The target was a DUF7674 family protein from Bacillales.

Target sequence: MIQKHEVIDLFLSACPSYKERWLHFVSETYDDSEEHLPYIDVSDFAQHVDELYQQQKLTEFPMIFEVLEMLHINGDDYVKELTTIGFLESLQVVKFQAQLNI

Starting antibody Fv, with its heavy chain (HC) and light chain (LC) each numbered sequentially: VH: QVQLQQSGTELKKPGASVKISCKATGYSSNVYVMEWIKQRPGHGLEWIGEINPFLKLINYNENFKGKATFTANTSSNTVYMQLSSLTSEDSAVYYCARLPLSTQLSYWGQGTLVTVSA VL: DIVMTQSQKFMSTSVGDRVSVTCKASQNVDLFLAWYQEKPGQSPKTLIYSANKRQSGVPDRFTGSASGTDFTLTITNVQSEDLAEYFCQQDYDLPYTFGGGTKLEIK

Co-folded model of the target and the binder:
């Protein structure tokens, strides 16, 4: 099962445009020794995806949605909640859930 | 502890192919990208490409398209690189590695020496 | 392709000294810069990632820094075991590229 600290690496693989934002977000949000907070990390990613949508930069979306589906199917209970509450609520959940067939 | 265990030394003739394996042990997740790196004496390190075995996403350095091919067996946590149409230019040590992109964890395999000689 | 230049191919120092290995990128790579150590007969080991973050288990005497496209690995209180070749690498844009390496000798 996919665990909470593996989630962001899958999103970075699926969404290379997030790489630069991620580096600065981590640098500004955490000290070197701080444990990451997955809900905060995923919320920042969701904001990046929302910005891509508003700019009509949709080329990465198919793989992003594939990762979300895989996390829902193959994630533990924490990861399943993380994808629904932490991610989908940041993207105006109704429209996003229709795309995931939830 | 995480280890990347590569297959052993290969001696090949020009025109042959070789398939190098890289198995992750002590770390069972295949969601991470695996990198391949070439090292020749006097030529430094050269990035060949990468594979995400879980997402089946592959990126090749353009200089290695047609030369290198990546595959994976996710059930065994093993990735493979095949080098085709070998020449003396392919004589090198080849590394698999988990390079530091999104996490602070990074690991290198022990290297696989490939020697191409008539 | 982004060219990574380590202009110092060889450096010589003594135990207890401070030494700086430099690396210059041909274009902006943000902080997407790593430093690797390759000791004789060993595979490379990651020292620094994201320009200035030490990997777990790396001594505090190794420090990374950045100024624009100029990157520096600083080793304070050099130890005899620091005899190695040091490589920088950018991971900003594909293909990822390495510097040519700097061999550090300890006298």

All structures and effects on binding were computed, not measured.

The first candidate, LC Asp30 to His, ranked far lower than the starting design, which served as the reference. Asp30 had rested against target His24 and hydrogen-bonded to it, despite lying near the like-charged target Glu20. With histidine, the complex could not be modelled reliably, suggesting that the His24 pairing mattered more than relief from that repulsion.

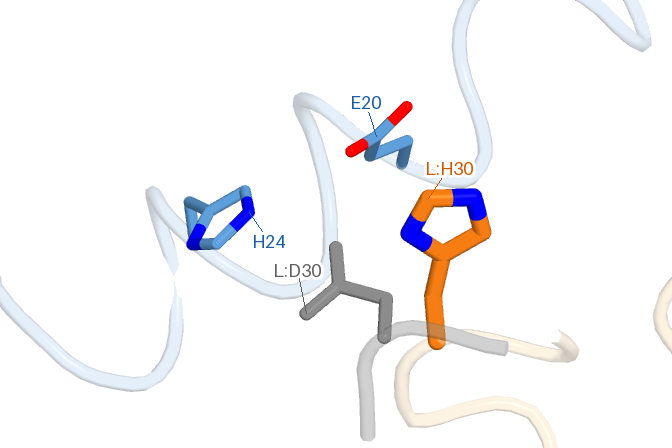
LC Asp30 to His near target Glu20 and His24, with the old side chain gray, the new one orange and target residues blue. The close-ups each come from a single predicted structure, whose polar contacts are dashed; some don't hold up in repeat predictions, and the text doesn't count them.

LC Ser50 to His with LC Tyr96 to Leu ranked about level with the reference, which was retained. His50 lay against target Leu23, which the serine had only grazed. Leu96 gave up the tyrosine's hydrogen bond to target Lys19, and HC Leu101 also lost contact with that lysine. Gain and loss may have cancelled.

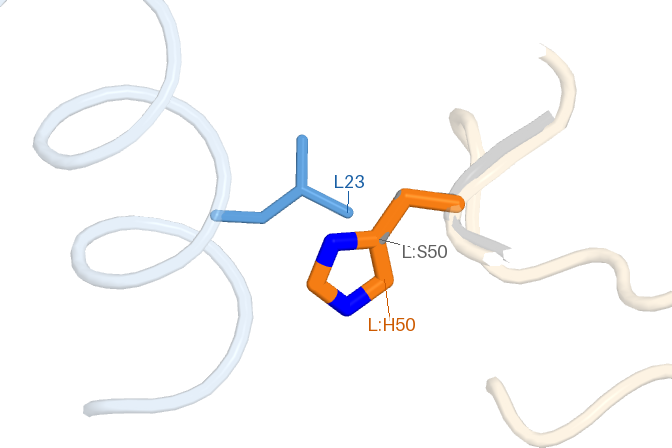
LC Ser50 to His beside target Leu23.

A candidate combining HC Ser29 to Arg, HC Val31 to Ile and LC Lys53 to Glu was far less likely to bind, by the model. Ser29 had hydrogen-bonded to target Glu6, Val31 had nestled against target Glu6 and Leu10, and Lys53 had formed a salt bridge with target Asp32. No dependable pose emerged. Placing an acid opposite Asp32 was a plausible cause, though it was not tested alone.

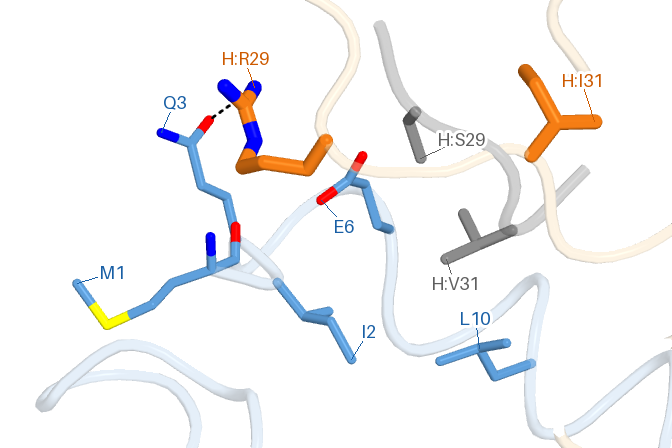
HC Ser29 to Arg and Val31 to Ile with target Met1, Ile2, Gln3, Glu6 and Leu10.

HC Ser28 to Thr left predicted binding essentially unchanged and was not adopted. Neither residue touched the target consistently, so the extra methyl group in CDR-H1 apparently had little to act on. Elsewhere, LC Ser50 settled against target Leu23 without evident benefit.

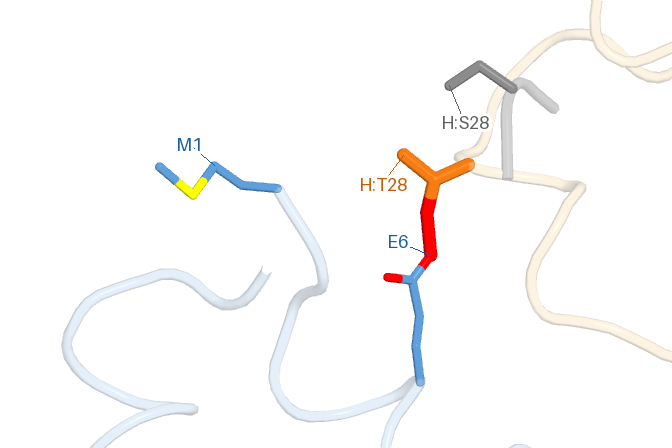
HC Ser28 to Thr near target Met1 and Glu6.

Pairing HC Tyr32 to Lys with LC Lys53 to Arg was predicted to diminish binding sharply. The tyrosine had leaned on target Asp9, and the lysine had paired with target Asp32. Both replacements offered positive charge to an acid, yet the pose was uncertain. Complementary charge may not have made up for a lost ring or altered geometry.

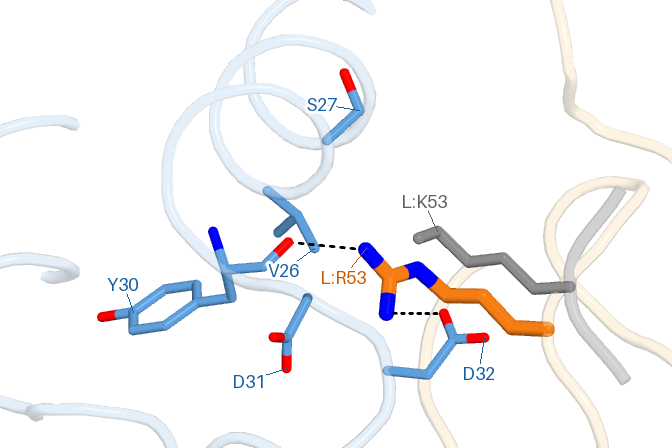
LC Lys53 to Arg among target Val26, Ser27, Tyr30, Asp31 and Asp32.

HC Ser29 to Gly, HC Leu55 to Phe and LC Asp91 to Glu together ranked much worse. Glycine removed the hydroxyl that had bonded to target Glu6. Leu55 had sat on a hydrophobic patch of target Leu10, Val67 and Met70, and Asp91 had made a backbone hydrogen bond to target Lys19. Without a trustworthy pose, the mutations could not be judged separately.

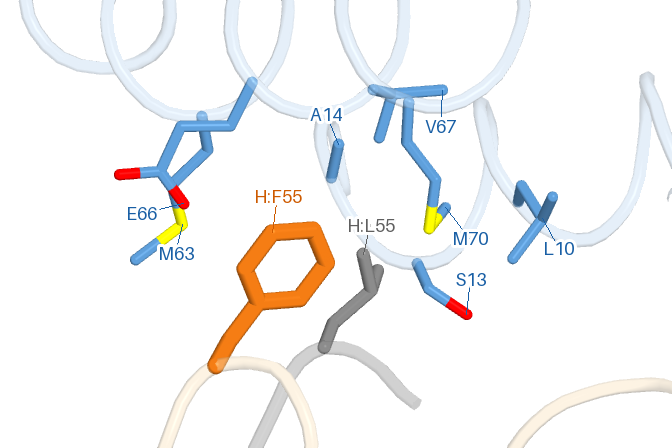
HC Leu55 to Phe with target Leu10, Ser13, Ala14, Met63, Glu66, Val67 and Met70.

With HC Val31 to Leu and LC Asp91 to Gly, the Fv was predicted to bind far more weakly. The model could not place it with confidence. Leucine might have crowded target Glu6 and Leu10, where valine had fitted, or glycine might have loosened the CDR-L3 backbone that held target Lys19.

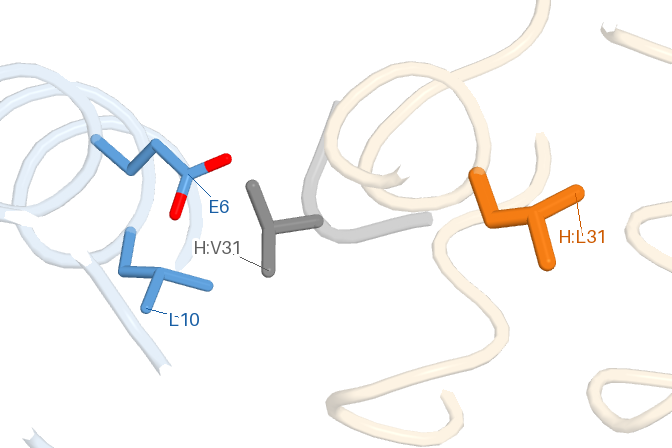
HC Val31 to Leu, overlaid on the reference pose, with target Glu6 and Leu10.

LC Asp30 to Leu ranked far below the reference and yielded no reliable complex. Leucine resembles aspartate in size but cannot hydrogen-bond to target His24 through its side chain. As with histidine, removing the acid near target Glu20 did not pay, which pointed to a specific need for aspartate's polar contact.

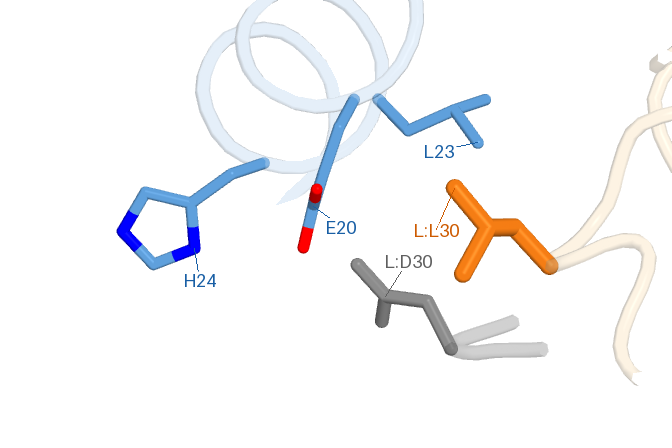
LC Asp30 to Leu near target Glu20, Leu23 and His24.

HC Asn52 to Gln ranked higher and became the reference. The asparagine in CDR-H2 had hydrogen-bonded to target Ser13, whereas the longer glutamine only brushed target Leu10 and Ser13. The contacts did not explain the gain.

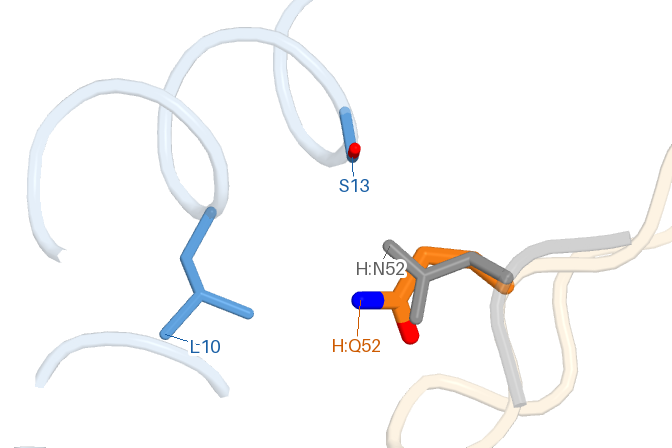
HC Asn52 to Gln beside target Leu10 and Ser13.

The candidate carrying HC Phe54 to Leu, LC Phe32 to Trp and LC Tyr92 to Arg was predicted to bind more weakly. Leu54 kept target Met70 but let go of Ile2. Trp32 retained target Lys19 and Leu23, exchanged Glu20 for Trp22, and bonded to the Lys19 backbone. Arg92 formed a salt bridge with target Glu20, which the tyrosine by then scarcely reached. HC Ser102 gained a backbone hydrogen bond to target Asp9, but HC Leu57 and LC Leu31 lost target Met63 and Leu23, respectively. The new polar bonds apparently did not repay the lost hydrophobic contact.

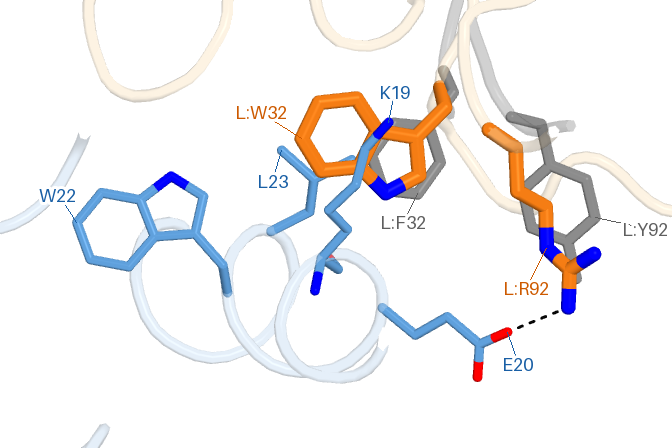
LC Phe32 to Trp and Tyr92 to Arg with target Lys19, Glu20, Trp22 and Leu23.

Combining HC Leu55 to Lys, HC Thr103 to Asp and LC Asp30 to Tyr made binding much less likely, by the model, and left the pose unresolved. Each mutation carried a chemical risk. Lysine brought charge to the nonpolar target Met63, Val67 and Met70. Aspartate put an acid where threonine had skimmed target Asp9, and tyrosine replaced the partner of target His24.

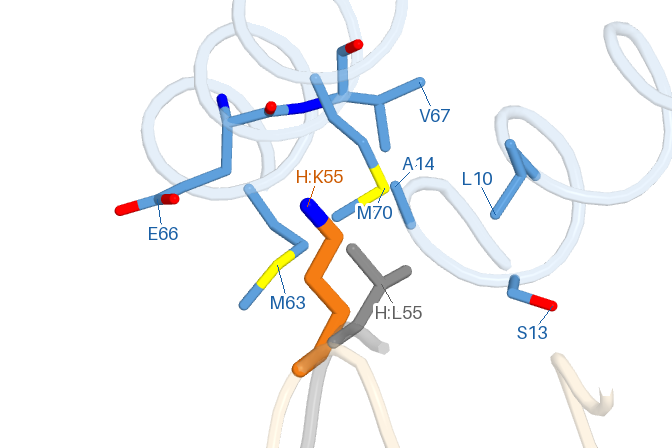
HC Leu55 to Lys, overlaid on the reference pose, with target Leu10, Ser13, Ala14, Met63, Glu66, Val67 and Met70.

HC Phe54 to Leu, HC Leu57 to Ile and LC Tyr92 to Arg were jointly predicted to boost binding, and all were carried forward. Leu54 again kept target Met70 without Ile2, while Ile57 held target Met63 and added Ser13. Arg92 made only glancing contact with target Lys19 and Glu20, and HC Ser28 gained a hydrogen bond to target Glu6. The branched isoleucine may have fitted the patch better, but its share was not isolated.

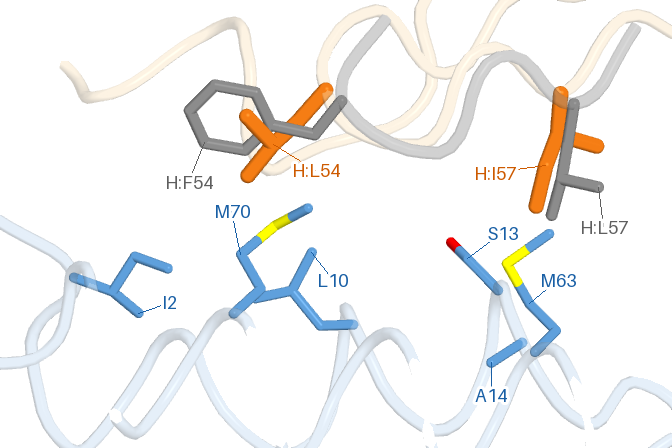
HC Phe54 to Leu and Leu57 to Ile with target Ile2, Leu10, Ser13, Ala14, Met63 and Met70.

A candidate with HC Ser28 to Thr, HC Gln104 to Met and LC Phe32 to Trp ranked far worse, with no credible pose. Ser28 now bonded to target Glu6, so threonine may no longer have been harmless. Gln104 had only grazed target Val26 and His36, whereas Phe32 had been seated against target Lys19, Glu20 and Leu23.

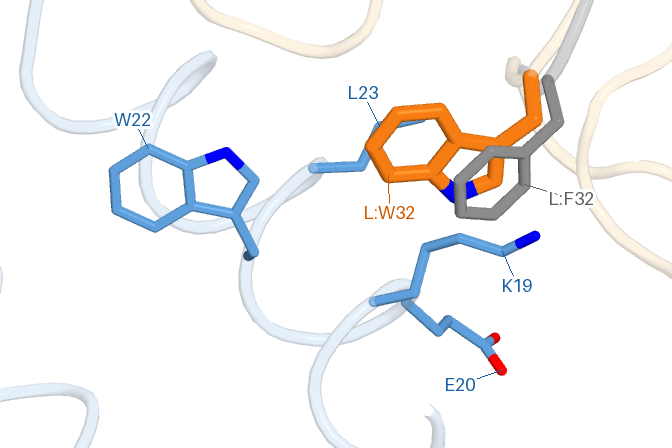
LC Phe32 to Trp, overlaid on the reference pose, with target Lys19, Glu20, Trp22 and Leu23.

On its own, LC Phe32 to Trp ranked lower. Tryptophan kept target Lys19 and Leu23 but lost Glu20, which formed a salt bridge with LC Arg92 instead. The bond from HC Ser28 to target Glu6 also disappeared. The larger ring probably shifted the fit, consistent with both earlier candidates that contained it.

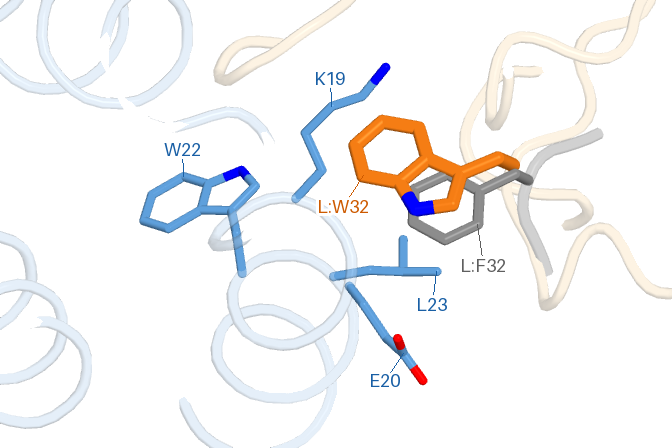
LC Phe32 to Trp with target Lys19, Glu20, Trp22 and Leu23.

With LC Ser50 to Pro and LC Ala51 to Val, the design was predicted to bind more tightly and became the reference. Proline pressed against target Leu23, which serine had hardly reached, while position 51 stayed clear of the target. LC Tyr49 also gained contact with target Leu23, LC Leu31 with His24, and LC Asp30 with Glu20. The pair may have shaped CDR-L2 to sit more snugly against this helix.

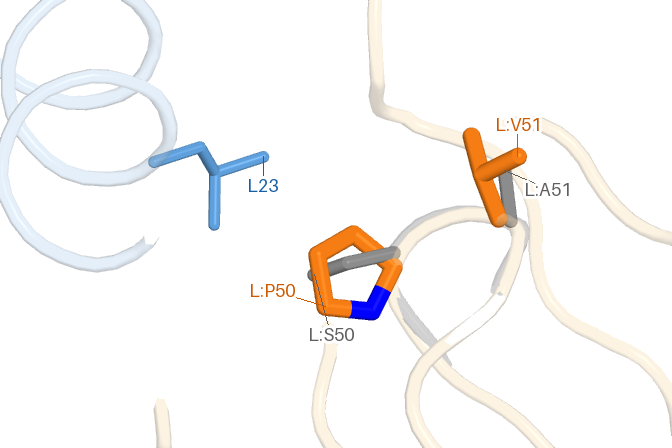
LC Ser50 to Pro and Ala51 to Val near target Leu23.

HC Leu55 to Phe, LC Asp30 to Glu and LC Tyr49 to Leu together ranked much lower. Phe55 covered the same target residues as leucine: Leu10, Met63, Val67 and Met70. Glu30 lost the hold on target His24 but remained near the negative Glu20, and Leu49, in the framework, left target Leu23. HC Thr103 picked up target His36, while HC Ser28 and Tyr32 lost Glu6. Keeping the repulsion without the hydrogen bond was one likely contributor.

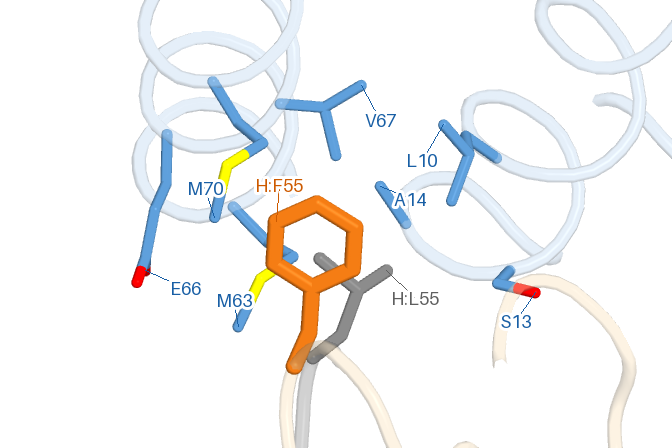
HC Leu55 to Phe with target Leu10, Ser13, Ala14, Met63, Glu66, Val67 and Met70.

Introducing HC Ser28 to Phe and LC Tyr96 to Asp was predicted to diminish binding. The old residues had hydrogen-bonded to target Glu6 and Lys19, respectively, and neither replacement made lasting contact. Aspartate was perhaps too short to reach the lysine. HC Tyr27 gained hydrogen bonds to target Gln3 and Glu6, but HC Tyr32 lost target Glu6 and LC Asp30 lost its packing against Glu20.

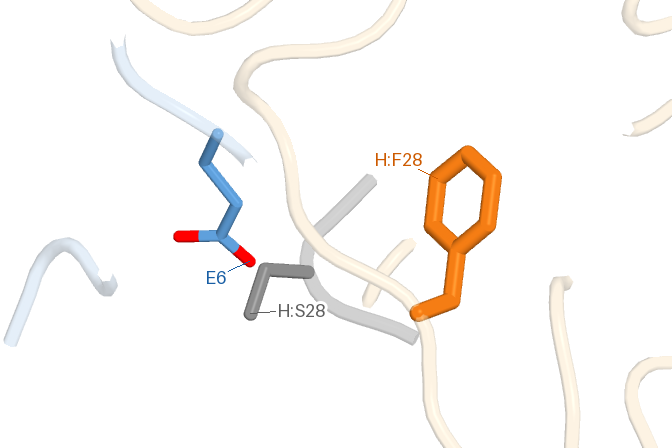
HC Ser28 to Phe near target Glu6.

HC Ser102 to Leu, HC Gln104 to Thr and LC Lys53 to His gave a candidate that ranked worse. The CDR-H3 mutations gave up faint contacts, Ser102's with target Asp9 and Leu12 and Gln104's with Asp9. Histidine, mostly uncharged at neutral pH, reduced the salt bridge with target Asp32 to a hydrogen bond, a plausible cost. LC Asp30 again stopped resting against target Glu20.

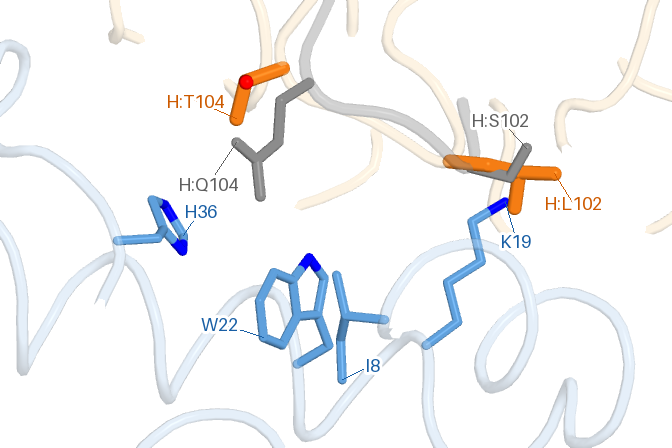
HC Ser102 to Leu and Gln104 to Thr with target Ile8, Lys19, Trp22 and His36.

The best design overall carried HC Asn52 to Gln, Phe54 to Leu and Leu57 to Ile, plus LC Ser50 to Pro, Ala51 to Val and Tyr92 to Arg. It ranked far higher than the start, and its interface was predicted with confidence.

Final sequence: VH: QVQLQQSGTELKKPGASVKISCKATGYSSNVYVMEWIKQRPGHGLEWIGEIQPLLKIINYNENFKGKATFTANTSSNTVYMQLSSLTSEDSAVYYCARLPLSTQLSYWGQGTLVTVSA VL: DIVMTQSQKFMSTSVGDRVSVTCKASQNVDLFLAWYQEKPGQSPKTLIYPVNKRQSGVPDRFTGSASGTDFTLTITNVQSEDLAEYFCQQDRDLPYTFGGGTKLEIK

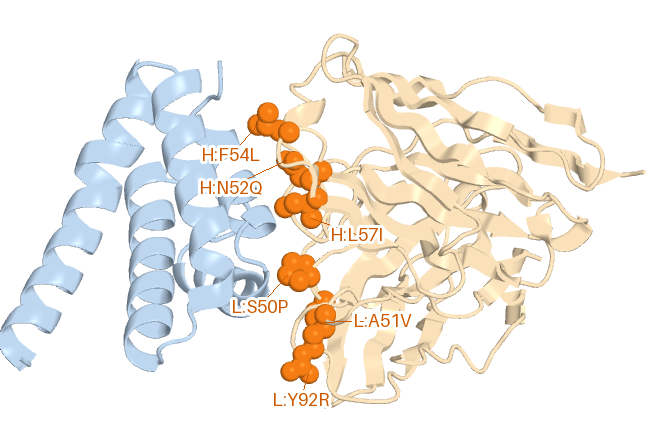
The final complex, with the target pale blue, the binder pale orange and side chains that differ from the start as orange spheres.

On the HC, the predictions favored aliphatic side chains at 54, 55 and 57 over target Leu10, Met63, Val67 and Met70, with Gln52 alongside. Ser28 offered a hydroxyl to target Glu6, while compact Val31 and aromatic Tyr32 covered target Glu6, Asp9 and Leu10. On the LC, they favored enclosing target Leu23 with Leu31, Phe32, Tyr49 and Pro50, and keeping Asp30 for target His24 and Lys53 for target Asp32. Asp91 and Tyr96 held target Lys19, although one candidate lost Tyr96 without a net penalty.

The clearest things to avoid were replacing LC Asp30 and enlarging LC Phe32 to tryptophan. Changes at HC 29, 31 and 55 and at LC 53 and 91 also ranked lower, but were tested only in combinations. Overall, the predictions favored close hydrophobic fit around the existing polar anchors over added bulk or new salt bridges.